# Side-chain substitutions in a minibinder against a YchJ-like domain

The site on this YchJ-like middle NTF2-like domain-containing protein from Alphaproteobacteria posed a mixed chemical problem. Acidic side chains and exposed strand backbone called for polar partners, while aromatic and aliphatic groups nearby offered surface to bury. The starting binder was a helical, arginine-rich protein of 91 residues. All structures and binding outcomes here were predicted by computation, and none came from an assay.

Target sequence: MADDQCPCGSNRKFAQCCNRYISGDKSAPIAEALMRSRYTAYTLGNVDYILATWAEEARKAINPADIVKRCKQTEYLNLKIISKVGGTRKHTQGQVEFAATFKSLGKHQTHHEISNFIKQNEKWYYVDGEVNII

Starting binder: MSRRSRRRRRRRQNERRRRYAERVKRKFRRLLRRVKRREGGASPETRRVIRRFERVLRRVARRVEREGRVHPNSVTNLEYLLIELRHRLGR

The predicted pose of the binder on its target:
């Protein structure tokens, strides 16, 4: 696992990529890093990380069982970053557009999303997004 | 950026969010109708999934009507319920 290539598709080893954030060693420094680490957490079934990185008000509306079931029913295949707006070390808001291919119940699907992020207390959080699964 | 310019940007963002939320509501209402046309002969278990889809969609529609917004977790839940329903109903 730790010596394997990161599931997020960055071409770095997991230990030097998303696991630095998932393990709690450090916070994701930019919105893209947070988005990639949340994707990786879904591939690992790390529900706690997924919930902890959702902005607080949005998190309150989430039944954790929904996330558990989603992780169990989904085999993630590939992640592509399509575009980014803001979300750098100097910004407090960011947007990341991505496409994640996955398999569920024997069929291949694509999760397309334009996700919004905000930095609060020097940490990036996922706020909301426009989701379309094809 | 001036206050007038920031207010204009915020208004456009709110309008975009509302349009997206309305599209979500319309999309899943249409898909529910298609699912229900195929409900005949469905197992009790499949019918329970349909009722869950209806329940989630009702909550989403109410929020769209009141706030012009959707929660991304709710949209994804509806998508995953639809994947399950297509599997159970044989498309």
């Amino acid at each position: 696992m730790a010596d394997d290539q990161c599931p997020c598709g960055s071409n770095r080893k997991f230990a030097q990529c998303c696991n630095r954030y998932i393990s709690g060693d450090k916070s994701a420094p930019i919105a893209e890093a947070l988005m990639r680490s949340r994707y990786t957490a879904y591939t690992l079934g790390n529900v706690d990380y997924i919930l902890a990185t959702w902005a607080e008000e949005a998190r309150k509306a989430i039944n954790p069982a929904d996330i558990v079931k989603r992780c169990k029913q989904t085999e993630y295949l590939n992640l592509k970053i399509i575009s980014k707006v803001g979300g750098t070390r100097k910004h407090t808001q960011g947007q990341v557009e991505f496409a994640a291919t996955f398999k569920s119940l024997g069929k291949h699907q694509t999760h397309h999303e334009i996700s919004n992020f905000i930095k609060q207390n020097e940490k990036w959080y996922y706020v909301d997004g426009e989701v379309n699964i094809i | 950026m001036s206050r007038r310019s920031r207010r204009r940007r915020r208004r456009r963002q709110n309008e975009r969010r509302r349009r997206y939320a309305e599209r979500v509501k319309r999309k899943f209402r249409r898909l529910l109708r298609r699912v229900k046309r195929r409900e005949g002969g469905a197992s009790p278990e499949t019918r329970r999934v349909i009722r869950r889809f209806e329940r989630v969609l009702r909550r989403v529609a109410r929020r769209v009507e009141r706030e012009g917004r959707v929660h991304p977790n709710s949209v994804t839940n509806l998508e995953y319920l639809l994947i399950e329903l297509r599997h159970r109903l044989g498309r």

Each variant was made from the best design so far and compared with it. Substitutions always refer to the binder.

## The target's Leu105 loop and acidic strand

His87Leu was predicted to cause a large loss in affinity. In the binder's third helix, His87 had rested against target Leu105. Leucine kept that contact and reached target Lys107, but hydrogen bonds elsewhere disappeared, from binder Lys27 to target Asn132 and from binder Glu79 to the target's Ile133 backbone. The local contacts did not explain the loss.

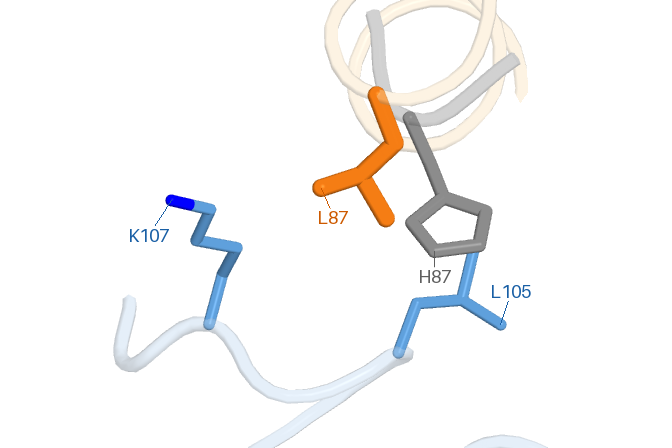
His87Leu beside target Leu105 and Lys107, with the old side chain gray, the new one orange and target residues blue. Only one of the repeated predictions is pictured each time, with dashes for its possible hydrogen bonds; the text follows the consensus of the predictions, so the two can differ.

Compared with the starting design, the binder carrying Tyr20Ala/Arg69Gln showed a large loss of predicted affinity. Tyr20, in the first helix, had lain against target Glu130 and hydrogen-bonded to the Val131 backbone, while Arg69, in a loop, had formed a salt bridge with target Asp128. Neither replacement held a steady contact, and the binder shifted. Either substitution could have been responsible.

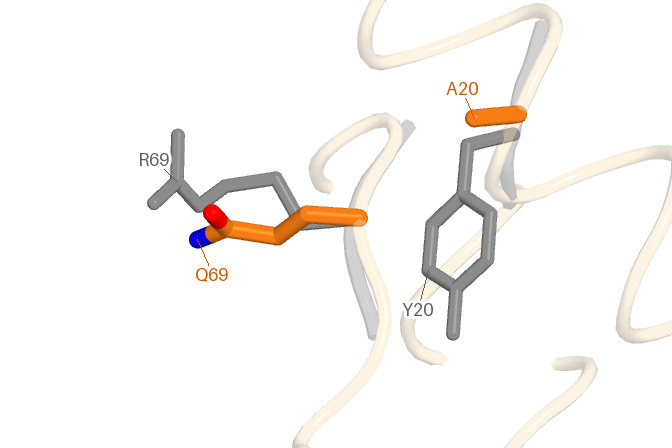
Tyr20Ala/Arg69Gln, with the old binder laid onto the new pose and no target residue near enough to draw.

For Arg16Lys/Arg69His, modelled binding weakened sharply. The salt bridges from Arg16, in the first helix, to target Glu130 and from Arg69 to target Asp128 dwindled to glancing contacts. Lysine is shorter than arginine and histidine is mostly neutral, so reach and charge may both have mattered.

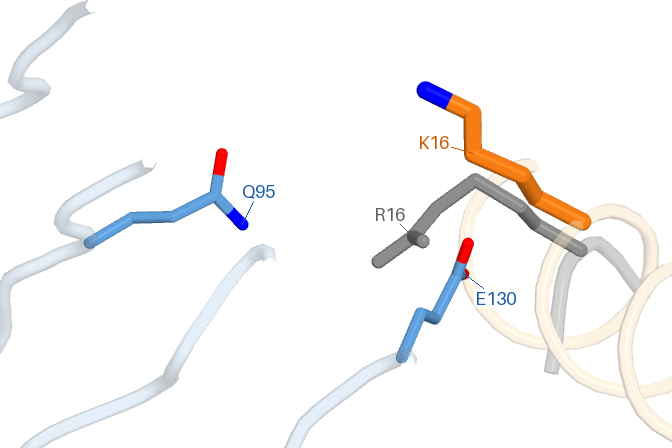
Arg16Lys with target Gln95 and Glu130.

## The binder's loops and position 20

His71Asn was judged an impaired binder in the predictions. The loop histidine had nestled against target Trp54 and Ile62 and hydrogen-bonded to the Ala58 backbone. Asparagine only grazed target Ala61 and Ile62, suggesting that a small polar group covered this nonpolar patch poorly.

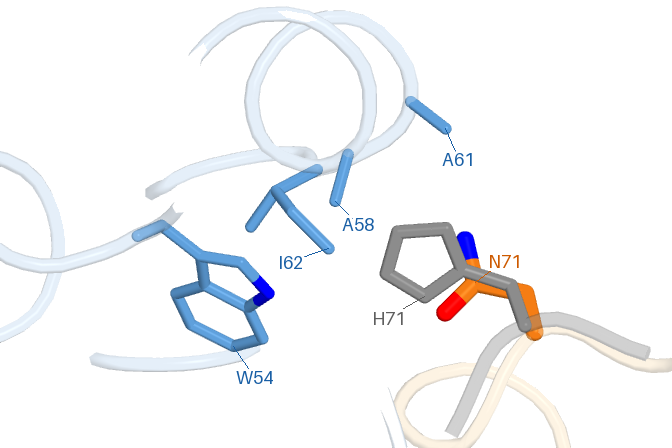
His71Asn with target Trp54, Ala58, Ala61 and Ile62.

Tyr20Met/Arg91Ile gave a predicted loss in affinity. Methionine kept none of the tyrosine's contacts with target Glu130 and Val131, and the terminal residue lost its faint contact with target Lys107. The binder shifted, and the salt bridges made by its Arg16 and Arg69 broke. Position 20 was the likelier cause, given its larger role at the interface.

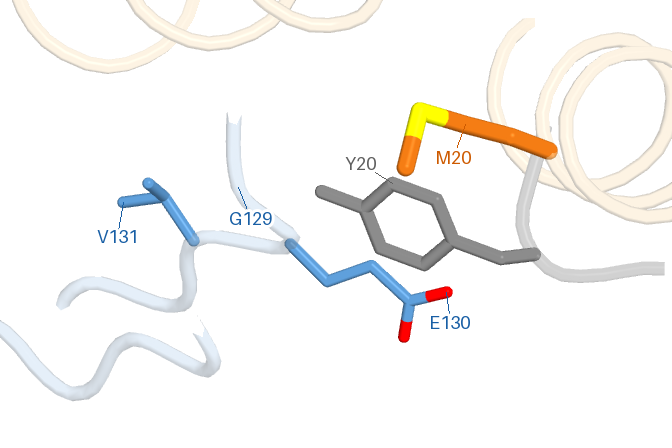
Tyr20Met with target Gly129, Glu130 and Val131.

Relative to the starting design, Tyr20Leu/His87Phe showed a steep fall in computed affinity. It replaced both the tyrosine on the target's strand and the histidine against target Leu105. The complex could not be modelled reliably, so the new contacts were unknown.

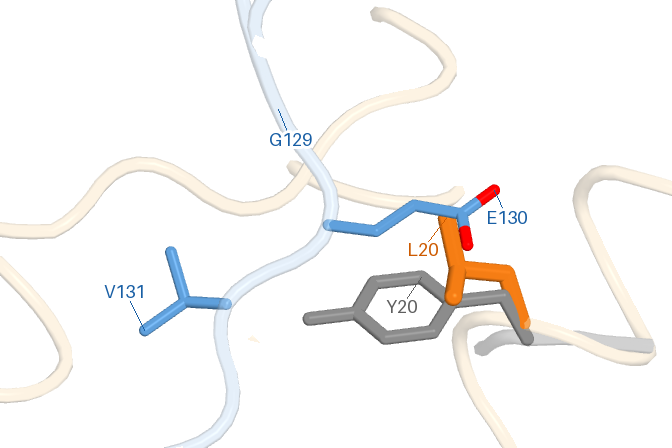
Tyr20Leu with target Gly129, Glu130 and Val131, the variant laid onto the earlier design's pose.

For Arg91Glu, predicted binding strength stayed about the same. Arg91 had only brushed target Lys107, whereas Glu91 hydrogen-bonded to it through backbone. Tolerance of a charge reversal suggested that this terminal side chain contributed little, and the substitution was not kept.

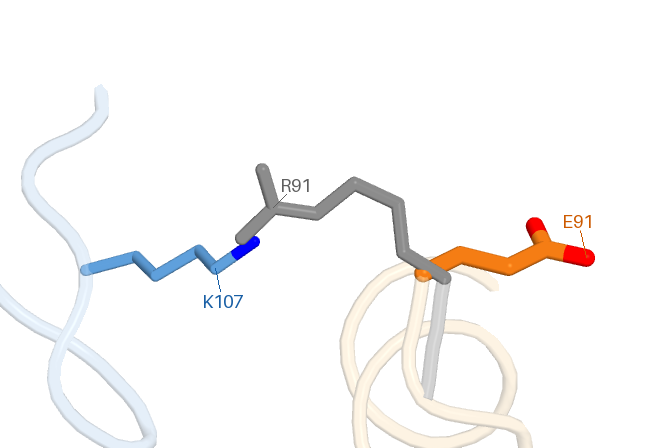
Arg91Glu with target Lys107.

Tyr20Leu alone was rated a severely impaired binder by computation. Again no dependable pose emerged, so this substitution was enough to unsettle the modelled complex. Leucine lacks both the flat ring that had covered target Glu130 and a hydroxyl to offer the Val131 backbone.

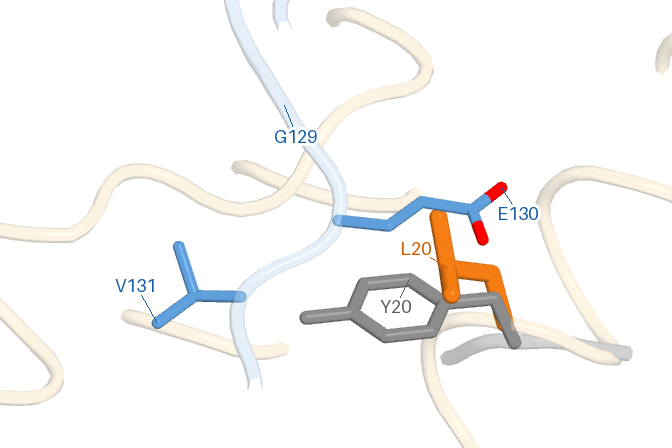
Tyr20Leu with target Gly129, Glu130 and Val131, the variant laid onto the earlier design's pose.

## The target's Trp54 patch and the binder's first helix

Asn73Met gave a predicted gain in affinity and became the best design so far. Near the start of the third helix, asparagine had touched target Trp54 and Ile62 and hydrogen-bonded to Arg70. Methionine gave up the Ile62 and Arg70 contacts and lay against Trp54 and Asp66. A flexible nonpolar chain probably suited the tryptophan better, although new hydrogen bonds from binder Arg9 and Gln13 to target Gln93 may also have helped.

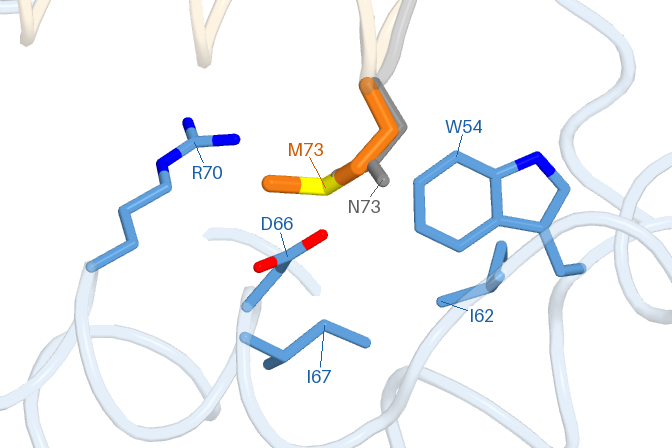
Asn73Met with target Trp54, Ile62, Asp66, Ile67 and Arg70.

Against the Met73 design, the binder carrying Tyr20Arg showed a large loss of predicted affinity. Arginine might have paired with target Glu130, but no trustworthy pose was found. Positive charge apparently could not stand in for the tyrosine's ring and backbone hydrogen bond.

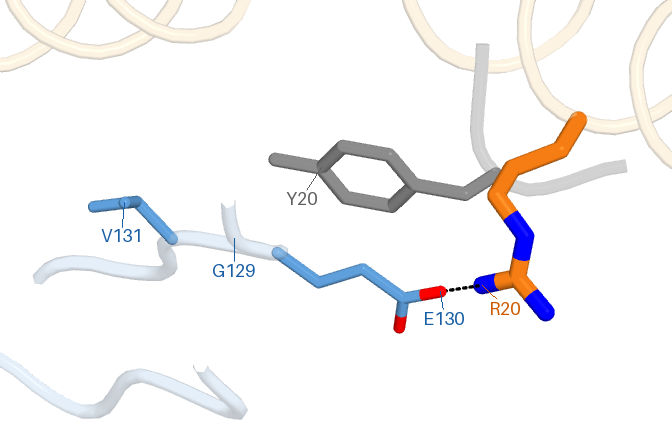
Tyr20Arg with target Gly129, Glu130 and Val131.

For Arg16Leu/Lys27Phe, expected binding strength dropped steeply. These first-helix residues had supplied a salt bridge to target Glu130 and a hydrogen bond to target Asn132, neither of which a hydrocarbon side chain can make. The binder's placement became uncertain, and the two effects could not be separated.

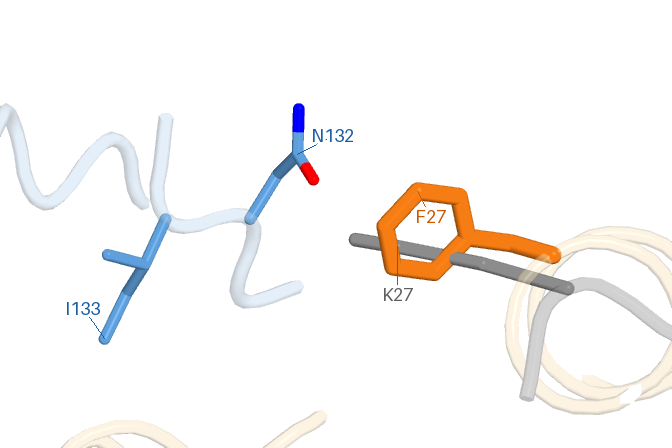
Lys27Phe with target Asn132 and Ile133, the variant laid onto the earlier design's pose.

Arg9Tyr/His71Ile was predicted to be a roughly equivalent binder and was not carried forward. Tyr9 preserved the first helix's hydrogen bond to target Gln93. Ile71 exchanged the histidine's contacts with target Trp54, Ala58 and Ile62 for packing against Ala61. Histidine thus seemed replaceable in this combination, perhaps because isoleucine still buried nonpolar surface where asparagine had not.

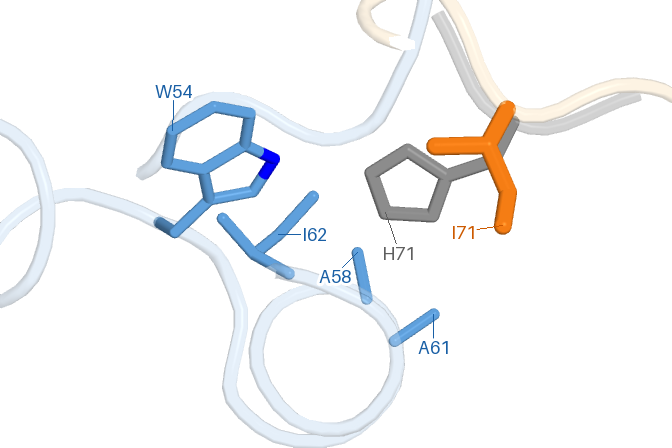
His71Ile with target Trp54, Ala58, Ala61 and Ile62.

## The target's C-terminal strand and the binder's third helix

Arg16Gly/Glu79Gln produced a large predicted loss in affinity. In the third helix, Gln79 retained the glutamate's packing and backbone hydrogen bond at target Ile133 and added similar contacts with Val131. Glycine, however, removed the salt bridge to target Glu130, and binder Arg17 lost its own to target Asp128. Since glycine also destabilizes helices, position 16 was the more plausible cause.

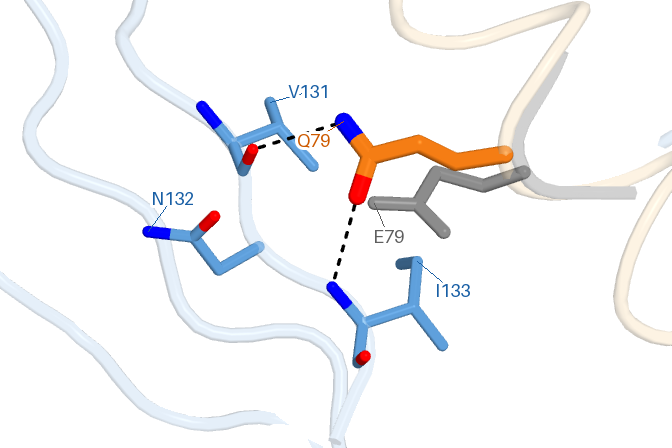
Glu79Gln with target Val131, Asn132 and Ile133.

Compared with the best design so far, Arg23Glu/Val75Ile showed far lower computed affinity. Arg23, in the first helix, had also formed a salt bridge with target Glu130, whereas glutamate made no lasting contact. Ile75 touched target Val131 as valine had. Placing an acid near an acidic strand probably did the harm, although the extra bulk at position 75 was not tested alone.

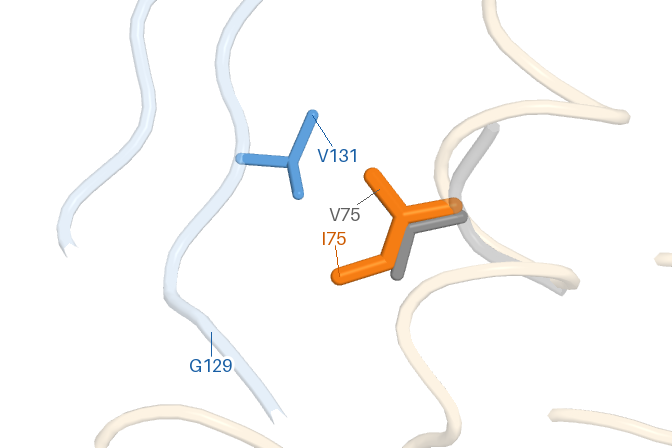
Val75Ile with target Gly129 and Val131.

For Arg17Lys/Glu79Ser, modelled binding strength was essentially unchanged, and the pair was not adopted. Lys17 maintained the first helix's salt bridge to target Asp128. Ser79 stayed against target Ile133 without the backbone hydrogen bond, suggesting that this bond was dispensable.

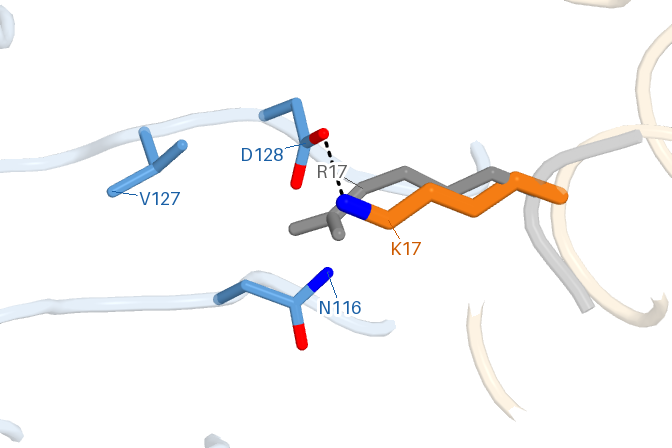
Arg17Lys with target Asn116, Val127 and Asp128.

Thr76Ile/Glu79Ser was predicted to be an improved binder, and both substitutions were kept. In the third helix, Thr76 had leaned on target Arg70, and isoleucine extended that packing to His111. Ser79 again touched target Ile133 without a hydrogen bond, while binder Met73 gained contact with target Ile67, and binder Tyr80 with target Gln73. Greater nonpolar burial at position 76 was a reasonable explanation, but neither substitution was tested alone.

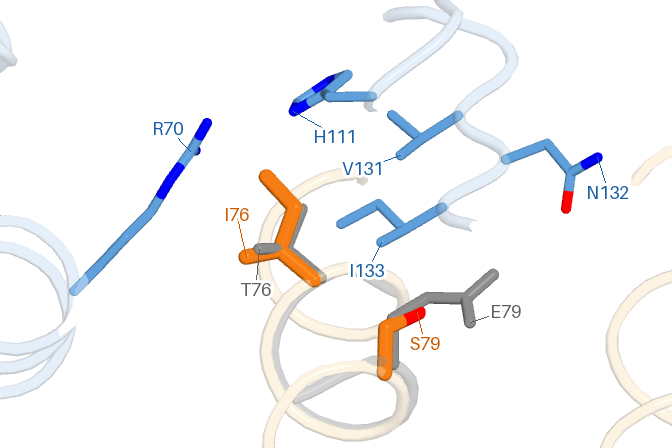
Thr76Ile/Glu79Ser with target Arg70, His111, Val131, Asn132 and Ile133.

## The complete interface

The best design overall carried Asn73Met/Thr76Ile/Glu79Ser. It was predicted to bind far better than the starting design, and its interface was modelled with confidence.

Final binder: MSRRSRRRRRRRQNERRRRYAERVKRKFRRLLRRVKRREGGASPETRRVIRRFERVLRRVARRVEREGRVHPMSVINLSYLLIELRHRLGR

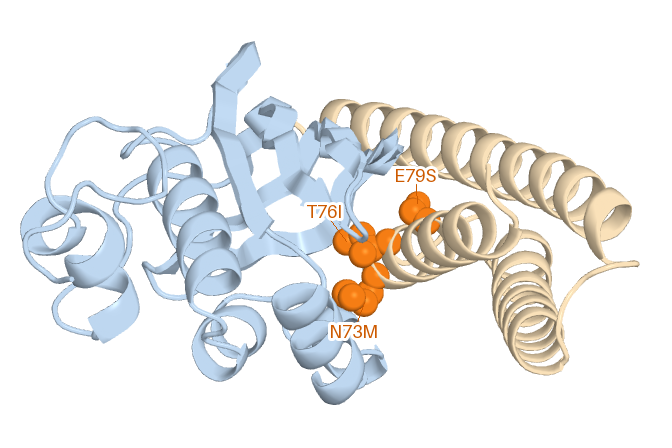
The final complex, with the target pale blue, the binder pale orange and side chains that differ from the start shown as orange spheres.

The predictions favored a binder that met the target's acidic strand with tyrosine and positive charge. Binder Tyr20 covered target Glu130 and bonded to the Val131 backbone, and every variant that replaced it fared worse. Binder Arg16 and Arg23 paired with target Glu130, and Arg17 and Arg69 with target Asp128. Lysine appeared acceptable at position 17, but variants altering the other arginines, or the Lys27 that bonded to target Asn132, all lost predicted affinity, though always alongside another substitution.

In the third helix, the predictions favored nonpolar packing, with Met73 against target Trp54 and Ile67, and Ile76 against target Arg70 and His111, accompanied by a small Ser79. Binder Pro72, Val75, Asn77, Tyr80 and Ile83 also lined the interface, but their individual importance was untested. Added hydrophobicity did not help everywhere, since histidine was preferred to leucine at position 87. The models argued chiefly against removing Tyr20, taking positive charge away from the acidic strand and putting asparagine at position 71.